The target is eukaryotic transcription elongation factor 1 homolog.

Target sequence: MGRSKVKKVKPRKKRPLKLDKQFNCPFCSYKKSVDVKLHRSKGIGELMCLKCGVKYVNQITSLDECIDVYSEWVDKCLDANKKGCNELFFNEDLASFNNLED

Starting minibinder: QQLQQGGGTPRQQKYNRRLMRKLRQKEREKAVLEIQIMPKMIMIKMLMMMIMRILRRNKGHPSRRARRMIRRLMMMIMRNMMRIMMLMIELAQ

Structure prediction before any mutation:
């Protein structure tokens, strides 16, 4: 009977779903290489790829999570990737291959 | 007054927001794979154009040096295609 006095009978509180703070980098092949930090007192979200060193900083609200900063960065990377693809078709490296002699 | 779907205590609403964020993470991970595929496809197109230019300049009869360059460009194409194939398999999961 003494054991019941020390036993906690309250059900365990339901835990919220865990949200990741590390993500895949669009620029390198390493998984979970992008680390996101939220500086909520400053209203700033910051991320960096630990492998290639690319960084991104943006403003956040009190409701933003790490995935929100990452998602905005990925959207910007997609837009920049489309612009960079057009530039690659006119890259000077093509000129070096065009100088092949007979 | 506003209609609320899904019913909600503040605790349930917080749970639903986190679930939606987790689902969005999966979407962004797929978008990352698509972003990684695009420059490899463009590199393949560029390498193919280089090969065609070499062949055109040599009127289809490339020298030994030109043939070595074409083989090098072909190997670069194959590497990029293998990488794309691996990314496409991961994307399908």
């Amino acid at each position: 009977m003494g054991r019941s006095k020390v036993k906690k009978v309250k059900p365990r509180k339901k835990r919220p779903l865990k949200l990741d703070k590390q993500f895949n980098c669009p620029f390198c092949s390493y998984k979970k290489s992008v680390d996101v930090k939220l500086h909520r007192s400053k209203g700033i979200g910051e991320l960096m790829c630990l492998k290639c060193g690319v960084k991104y900083v943006n403003q956040i609200t009190s409701l933003d999570e790490c995935i929100d900063v990452y998602s905005e960065w990925v959207d910007k990377c997609l837009d920049a990737n489309k612009k960079g693809c057009n530039e690659l078709f006119f890259n000077e490296d093509l000129a070096s291959f065009n100088n092949l002699e007979d | 007054q506003q209609l609320q779907q899904g019913g909600g205590t503040p605790r349930q609403q917080k749970y639903n927001r986190r679930l939606m964020r987790k689902l969005r993470q999966k979407e962004r991970e797929k978008a990352v794979l698509e972003i990684q595929i695009m420059p490899k496809m463009i590199m393949i197109k560029m390498l193919m154009m280089m090969i065609m230019r070499i062949l055109r300049r040599n009127k289809g009869h490339p020298s030994r040096r030109a043939r070595r360059m074409i083989r090098r460009l072909m190997m670069m194409i194959m590497r990029n295609m293998m990488r794309i194939m691996m990314l496409m398999i991961e994307l399908a999961q």

All structures and effects here come from a prediction model, not from measurement, and real binding may differ.

## Mutant 1: N58D

Say we engineer N58D into the binder. Gain, loss, or no real change in binding?

Prediction: No real change. Neither side chain at this first-helix position keeps a contact with the target. Binder K45 slips off target F89 at no apparent cost, and the starting design remains the baseline.

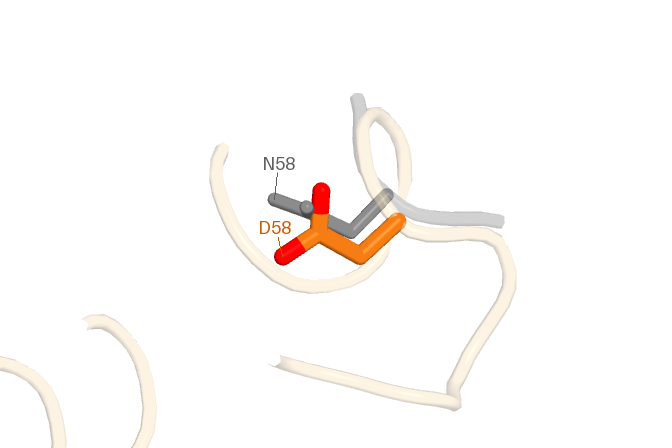
N58D has no target residue nearby; in close-ups, old side chains are gray, new ones orange and target residues blue. These views use one predicted model apiece and draw its polar contacts as dashes; some don't hold up in repeat predictions, and the text doesn't count them.

## Mutant 2: R18K and R28A

Would a mutant with R18K and R28A bind more weakly than the baseline, or more strongly?

Prediction: Much more strongly, and both replacements enter the baseline. In the first helix, binder K18 still lies against target L17 and L19, but lacks arginine's salt bridge to E65 and hydrogen bond to the L17 backbone. Binder A28 keeps target Y70 and S71, giving up V74 and a salt bridge to D75.

Meanwhile, binder Y15 reaches target K14, binder K22 pairs with target D20, and binder R24 meets target S71. Binder E29 no longer crowds the like-charged D20. Shorter side chains may let the helix settle better, though this pair cannot tell us which replacement matters.

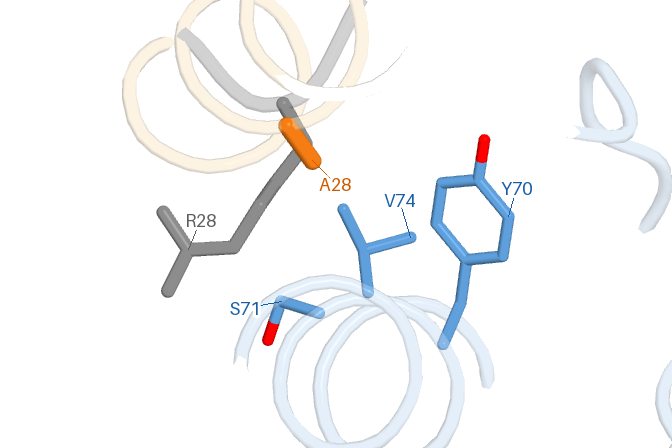
R28A with target Y70, S71 and V74.

## Mutant 3: L3H

Is L3H harmful or helpful to the complex?

Prediction: Roughly neutral. Position 3 lies in the binder's N-terminal loop, where neither residue holds the target. Binder Y15 loses target K14, and the baseline stays.

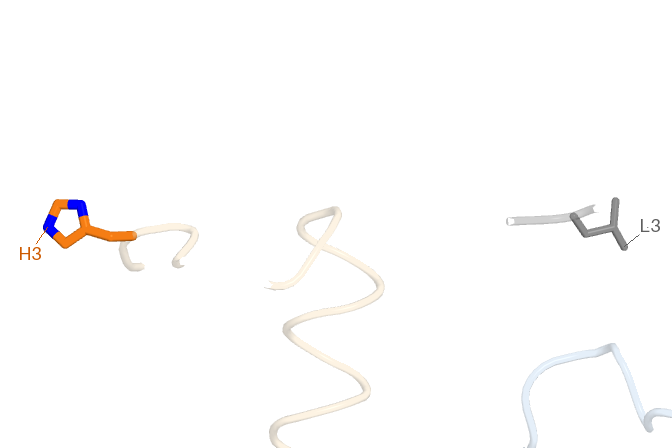
L3H, with no target residue nearby.

## Mutant 4: L3M

How does L3M change affinity for the target?

Prediction: It probably leaves it unchanged. Methionine finds no lasting partner either, suggesting that this loop position contributes little. We keep leucine.

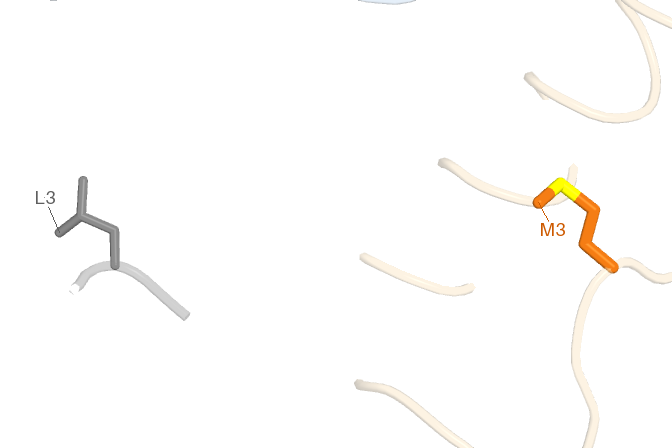
L3M, with no target residue close enough to draw.

## Mutant 5: P39R

If the binder carried P39R, would its binding get stronger?

Prediction: Yes, and R39 joins the baseline. Proline only grazes target N81, whereas arginine rests against target F27, although binder I35 loses a backbone hydrogen bond to N81. Arginine suits an aromatic neighbour, and removing proline may also steady the first helix.

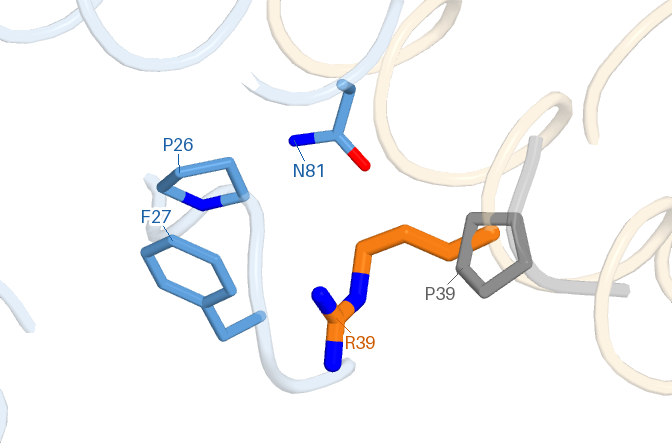
P39R beside target P26, F27 and N81.

## Mutant 6: K45Q

Suppose we introduce K45Q. Gain, loss, or no real change?

Prediction: No real change, so lysine stays. Its hydrocarbon stem touches target L88 and F89, and glutamine holds neither. A few other contacts fade, while binder M50 picks up target F97. This end of the interface seems able to rearrange cheaply.

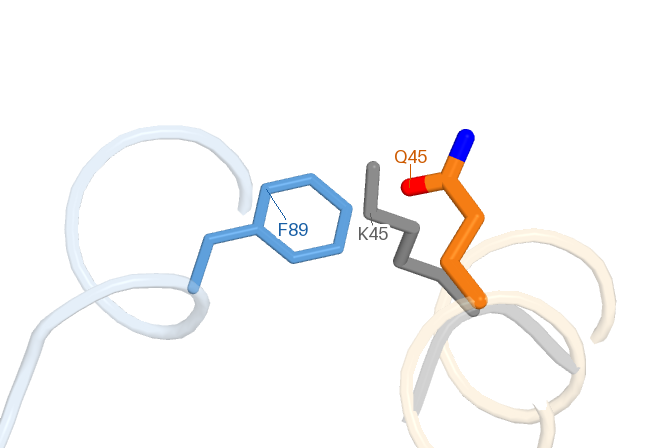
K45Q near target F89.

## Mutant 7: L19P and K22Y

Would L19P with K22Y bind more weakly than the baseline, or more strongly?

Prediction: Far more weakly, and neither is kept. Binder L19 leans on target L17, while binder K22 bonds to the backbone of target K18 and forms a salt bridge with D20. Both new residues lose touch, and binder Y15 releases target K14 and L17. Proline may distort the helix and tyrosine lacks the charge, but we cannot separate their effects.

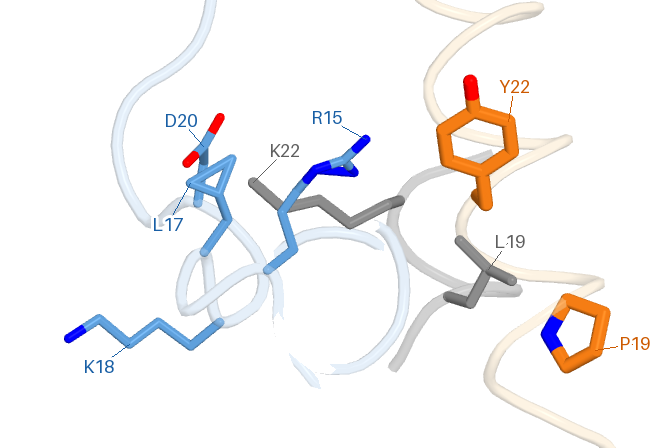
L19P and K22Y with target R15, L17, K18 and D20.

## Mutant 8: A28R

Does A28R harm the complex or help it?

Prediction: It harms it, so alanine stays. Arginine regains target V74 and the D75 salt bridge but loses Y70. Farther along, binder M38, I42 and K45 lose target K82, L88 and F89, respectively. Fitting arginine here may shift the whole helix, which suggests that removing it contributed to mutant 2's predicted gain.

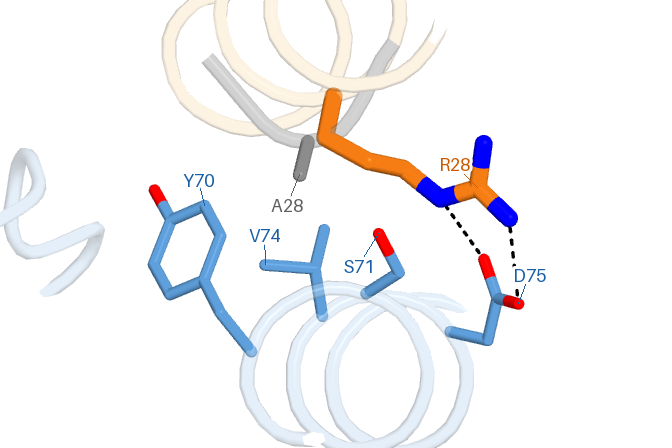
A28R among target Y70, S71, V74 and D75.

## Mutant 9: R21M and V32K

What do R21M and V32K together do to affinity?

Prediction: They probably lower it sharply, and the baseline stands. Binder R21 lies across target L19, E65 and I67, bonds to the L63 backbone and pairs with D68. Binder V32 nestles against target P26 and V74. The mutant cannot be placed reliably, so its contacts are unknown. Losing a salt bridge or pushing charge into a nonpolar patch could each be responsible.

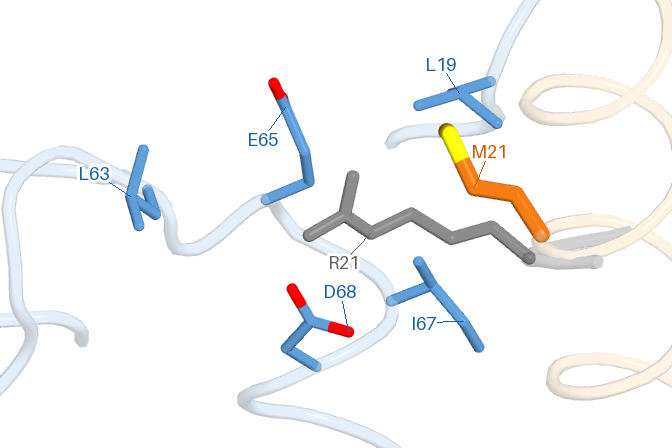
R21M overlaid on the baseline complex, near target L19, L63, E65, I67 and D68.

## Mutant 10: R21Q

If the binder carried R21Q, would it hold the target more tightly?

Prediction: No, binding would weaken, so arginine stays. Glutamine still touches target L19 and I67, but the D68 salt bridge becomes a neutral hydrogen bond, and the L63 and E65 contacts disappear. This acidic patch seems to prefer a positive partner.

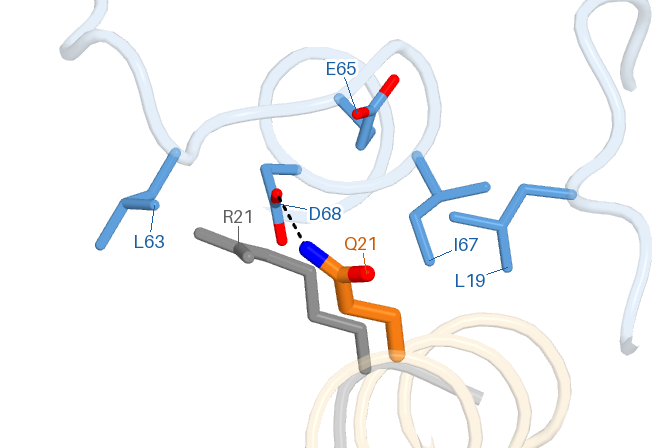
R21Q with target L19, L63, E65, I67 and D68.

## Mutant 11: M38L

Say we build in M38L. Gain, loss, or no real change?

Prediction: Gain, and L38 enters the baseline. Methionine touches only target K82, while leucine meets N81, K82 and C85. Its branched, less flexible side chain probably fits this stretch of target helix more snugly.

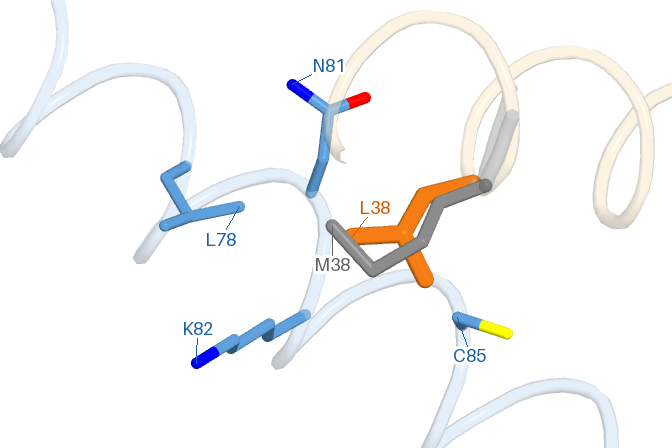
M38L beside target L78, N81, K82 and C85.

## Mutant 12: Q12V and R39E

Would Q12V with R39E make a weaker binder than the baseline, or a stronger one?

Prediction: Much weaker, most likely, so neither is adopted. Binder position 12 has no lasting target contact either way. At 39, arginine's packing against target F27 and N81 gives way to a hydrogen bond with N81. Losing F27 is a plausible cause, but valine could also affect the helix.

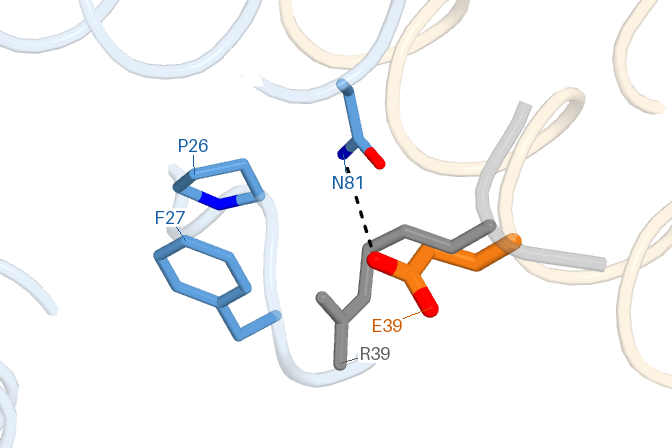
R39E near target P26, F27 and N81.

## Mutant 13: Q25I

Is Q25I harmful or helpful?

Prediction: Harmful, and glutamine stays. Binder Q25 hydrogen-bonds to target D20 and lies against F23 and I67, whereas isoleucine keeps only I67. Binder K22 also loses its salt bridge to target D20, and binder R24 leaves target S71. The site appears to need both reach and a polar tip.

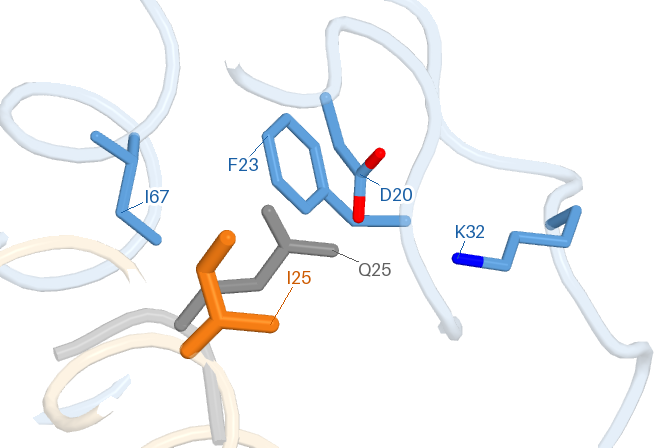
Q25I among target D20, F23, K32 and I67.

## Mutant 14: I35R

How does I35R affect affinity?

Prediction: It probably lowers it greatly, so we keep isoleucine. Binder I35 sits among target P26, C77 and L78, and with arginine no reliable arrangement of the complex emerges. A long, charged side chain is presumably a poor match for this hydrophobic patch.

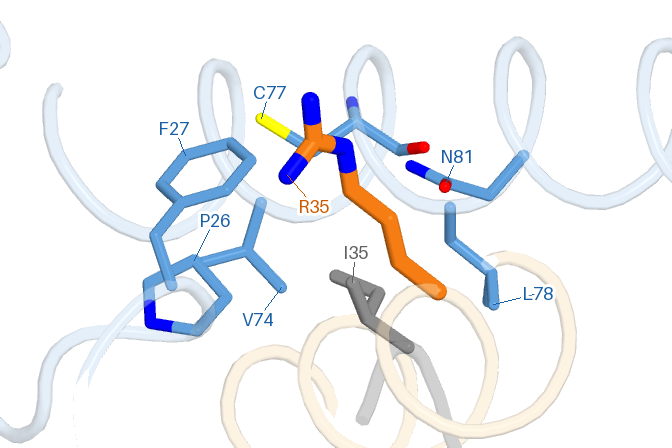
I35R overlaid on the baseline complex, near target P26, F27, V74, C77, L78 and N81.

## Mutant 15: R21K

With R21K, would binding get stronger?

Prediction: No, it would stay about the same, and the baseline keeps arginine. Lysine loses target L63 and E65, as glutamine did, but retains L19, I67 and the D68 salt bridge. The comparison points to positive charge as the important feature.

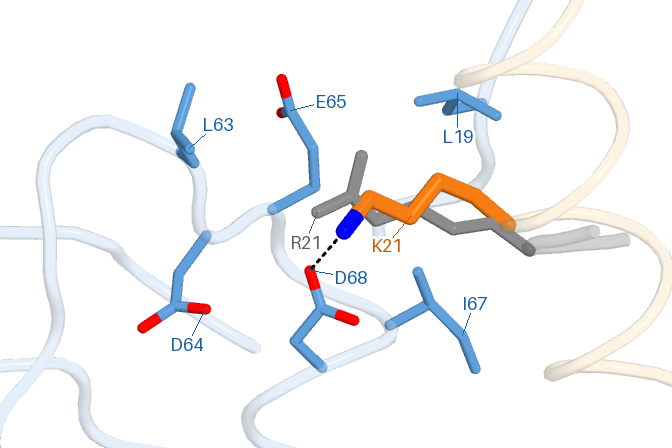
R21K with target L19, L63, D64, E65, I67 and D68.

## Mutant 16: E29Q and Q36N

Suppose we combine E29Q and Q36N. Gain, loss, or no real change?

Prediction: A large loss, and neither is kept. Binder E29 only brushes target N24, and Q29 has no steady partner. Binder Q36 bonds to the backbone of target C25 and touches P26, while the shorter asparagine bonds to S29 instead. Binder K18, K22 and Q25 also shed contacts. Lost reach at 36 may be the cause, though E29Q could contribute.

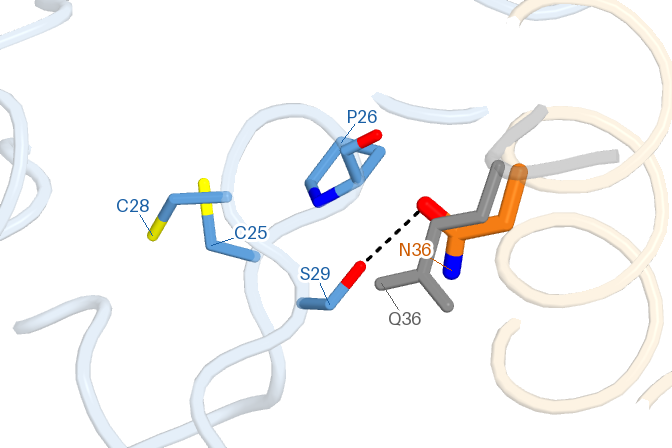
Q36N beside target C25, P26, C28 and S29.

## Mutant 17: Q12E and A28Q

Would Q12E with A28Q bind more weakly than the baseline, or more strongly?

Prediction: Probably neither, so the baseline is unchanged. Binder position 12 still makes no steady contact. Binder Q28 keeps target Y70, adds S71 and V74, and hydrogen-bonds to D75, yet these extra contacts bring no evident benefit. At least alongside Q12E, position 28 tolerates something larger than alanine.

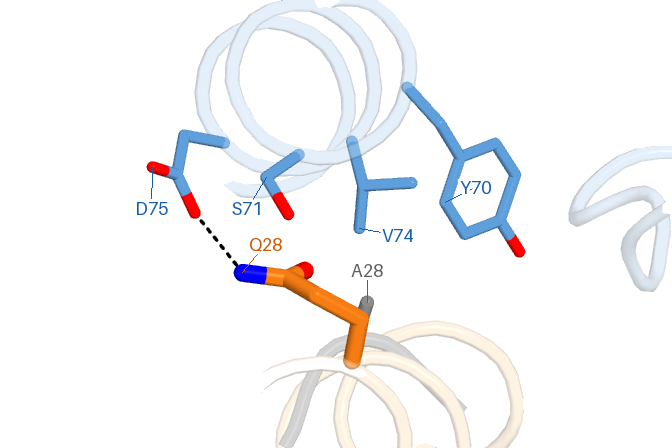
A28Q among target Y70, S71, V74 and D75.

## What the target asks of a binder

The best design is mutant 11, carrying R18K, R28A, M38L and P39R, and it is predicted to bind far better than the starting binder.

Final sequence: QQLQQGGGTPRQQKYNRKLMRKLRQKEAEKAVLEIQILRKMIMIKMLMMMIMRILRRNKGHPSRRARRMIRRLMMMIMRNMMRIMMLMIELAQ

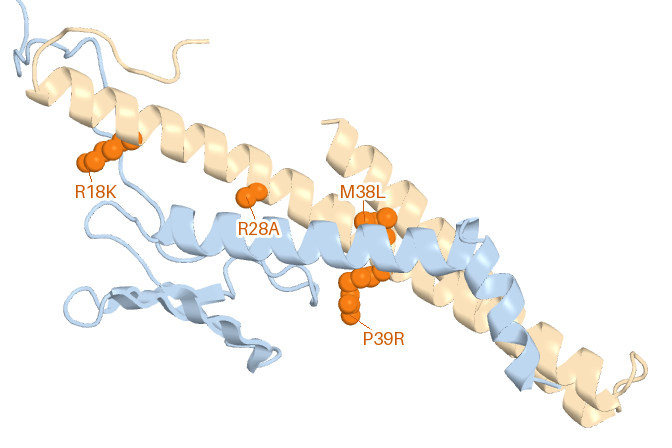
The final complex, with the target pale blue, the binder pale orange and the replaced side chains as orange spheres.

The binder's first helix carries nearly the whole interface. The predictions favor arginine or lysine at binder position 21, facing target D68, and glutamine at 25, reaching target D20 and F23. They favor hydrophobic I35 against target P26, C77 and L78, leucine at 38 against N81, K82 and C85, and arginine at 39 against F27. Alanine suits binder position 28, and glutamine appears acceptable.

Binder L19, K22, V32 and Q36 also look worth keeping, although each was changed only in a pair. Positions 3, 45 and 58 tolerate the replacements tried.

The predictions argue against an uncharged residue at 21, isoleucine at 25, arginine at 28 or 35, and, less certainly, proline within the contacting helix. Above all, they favor side chains that let the whole helix sit well, even at the price of a local salt bridge.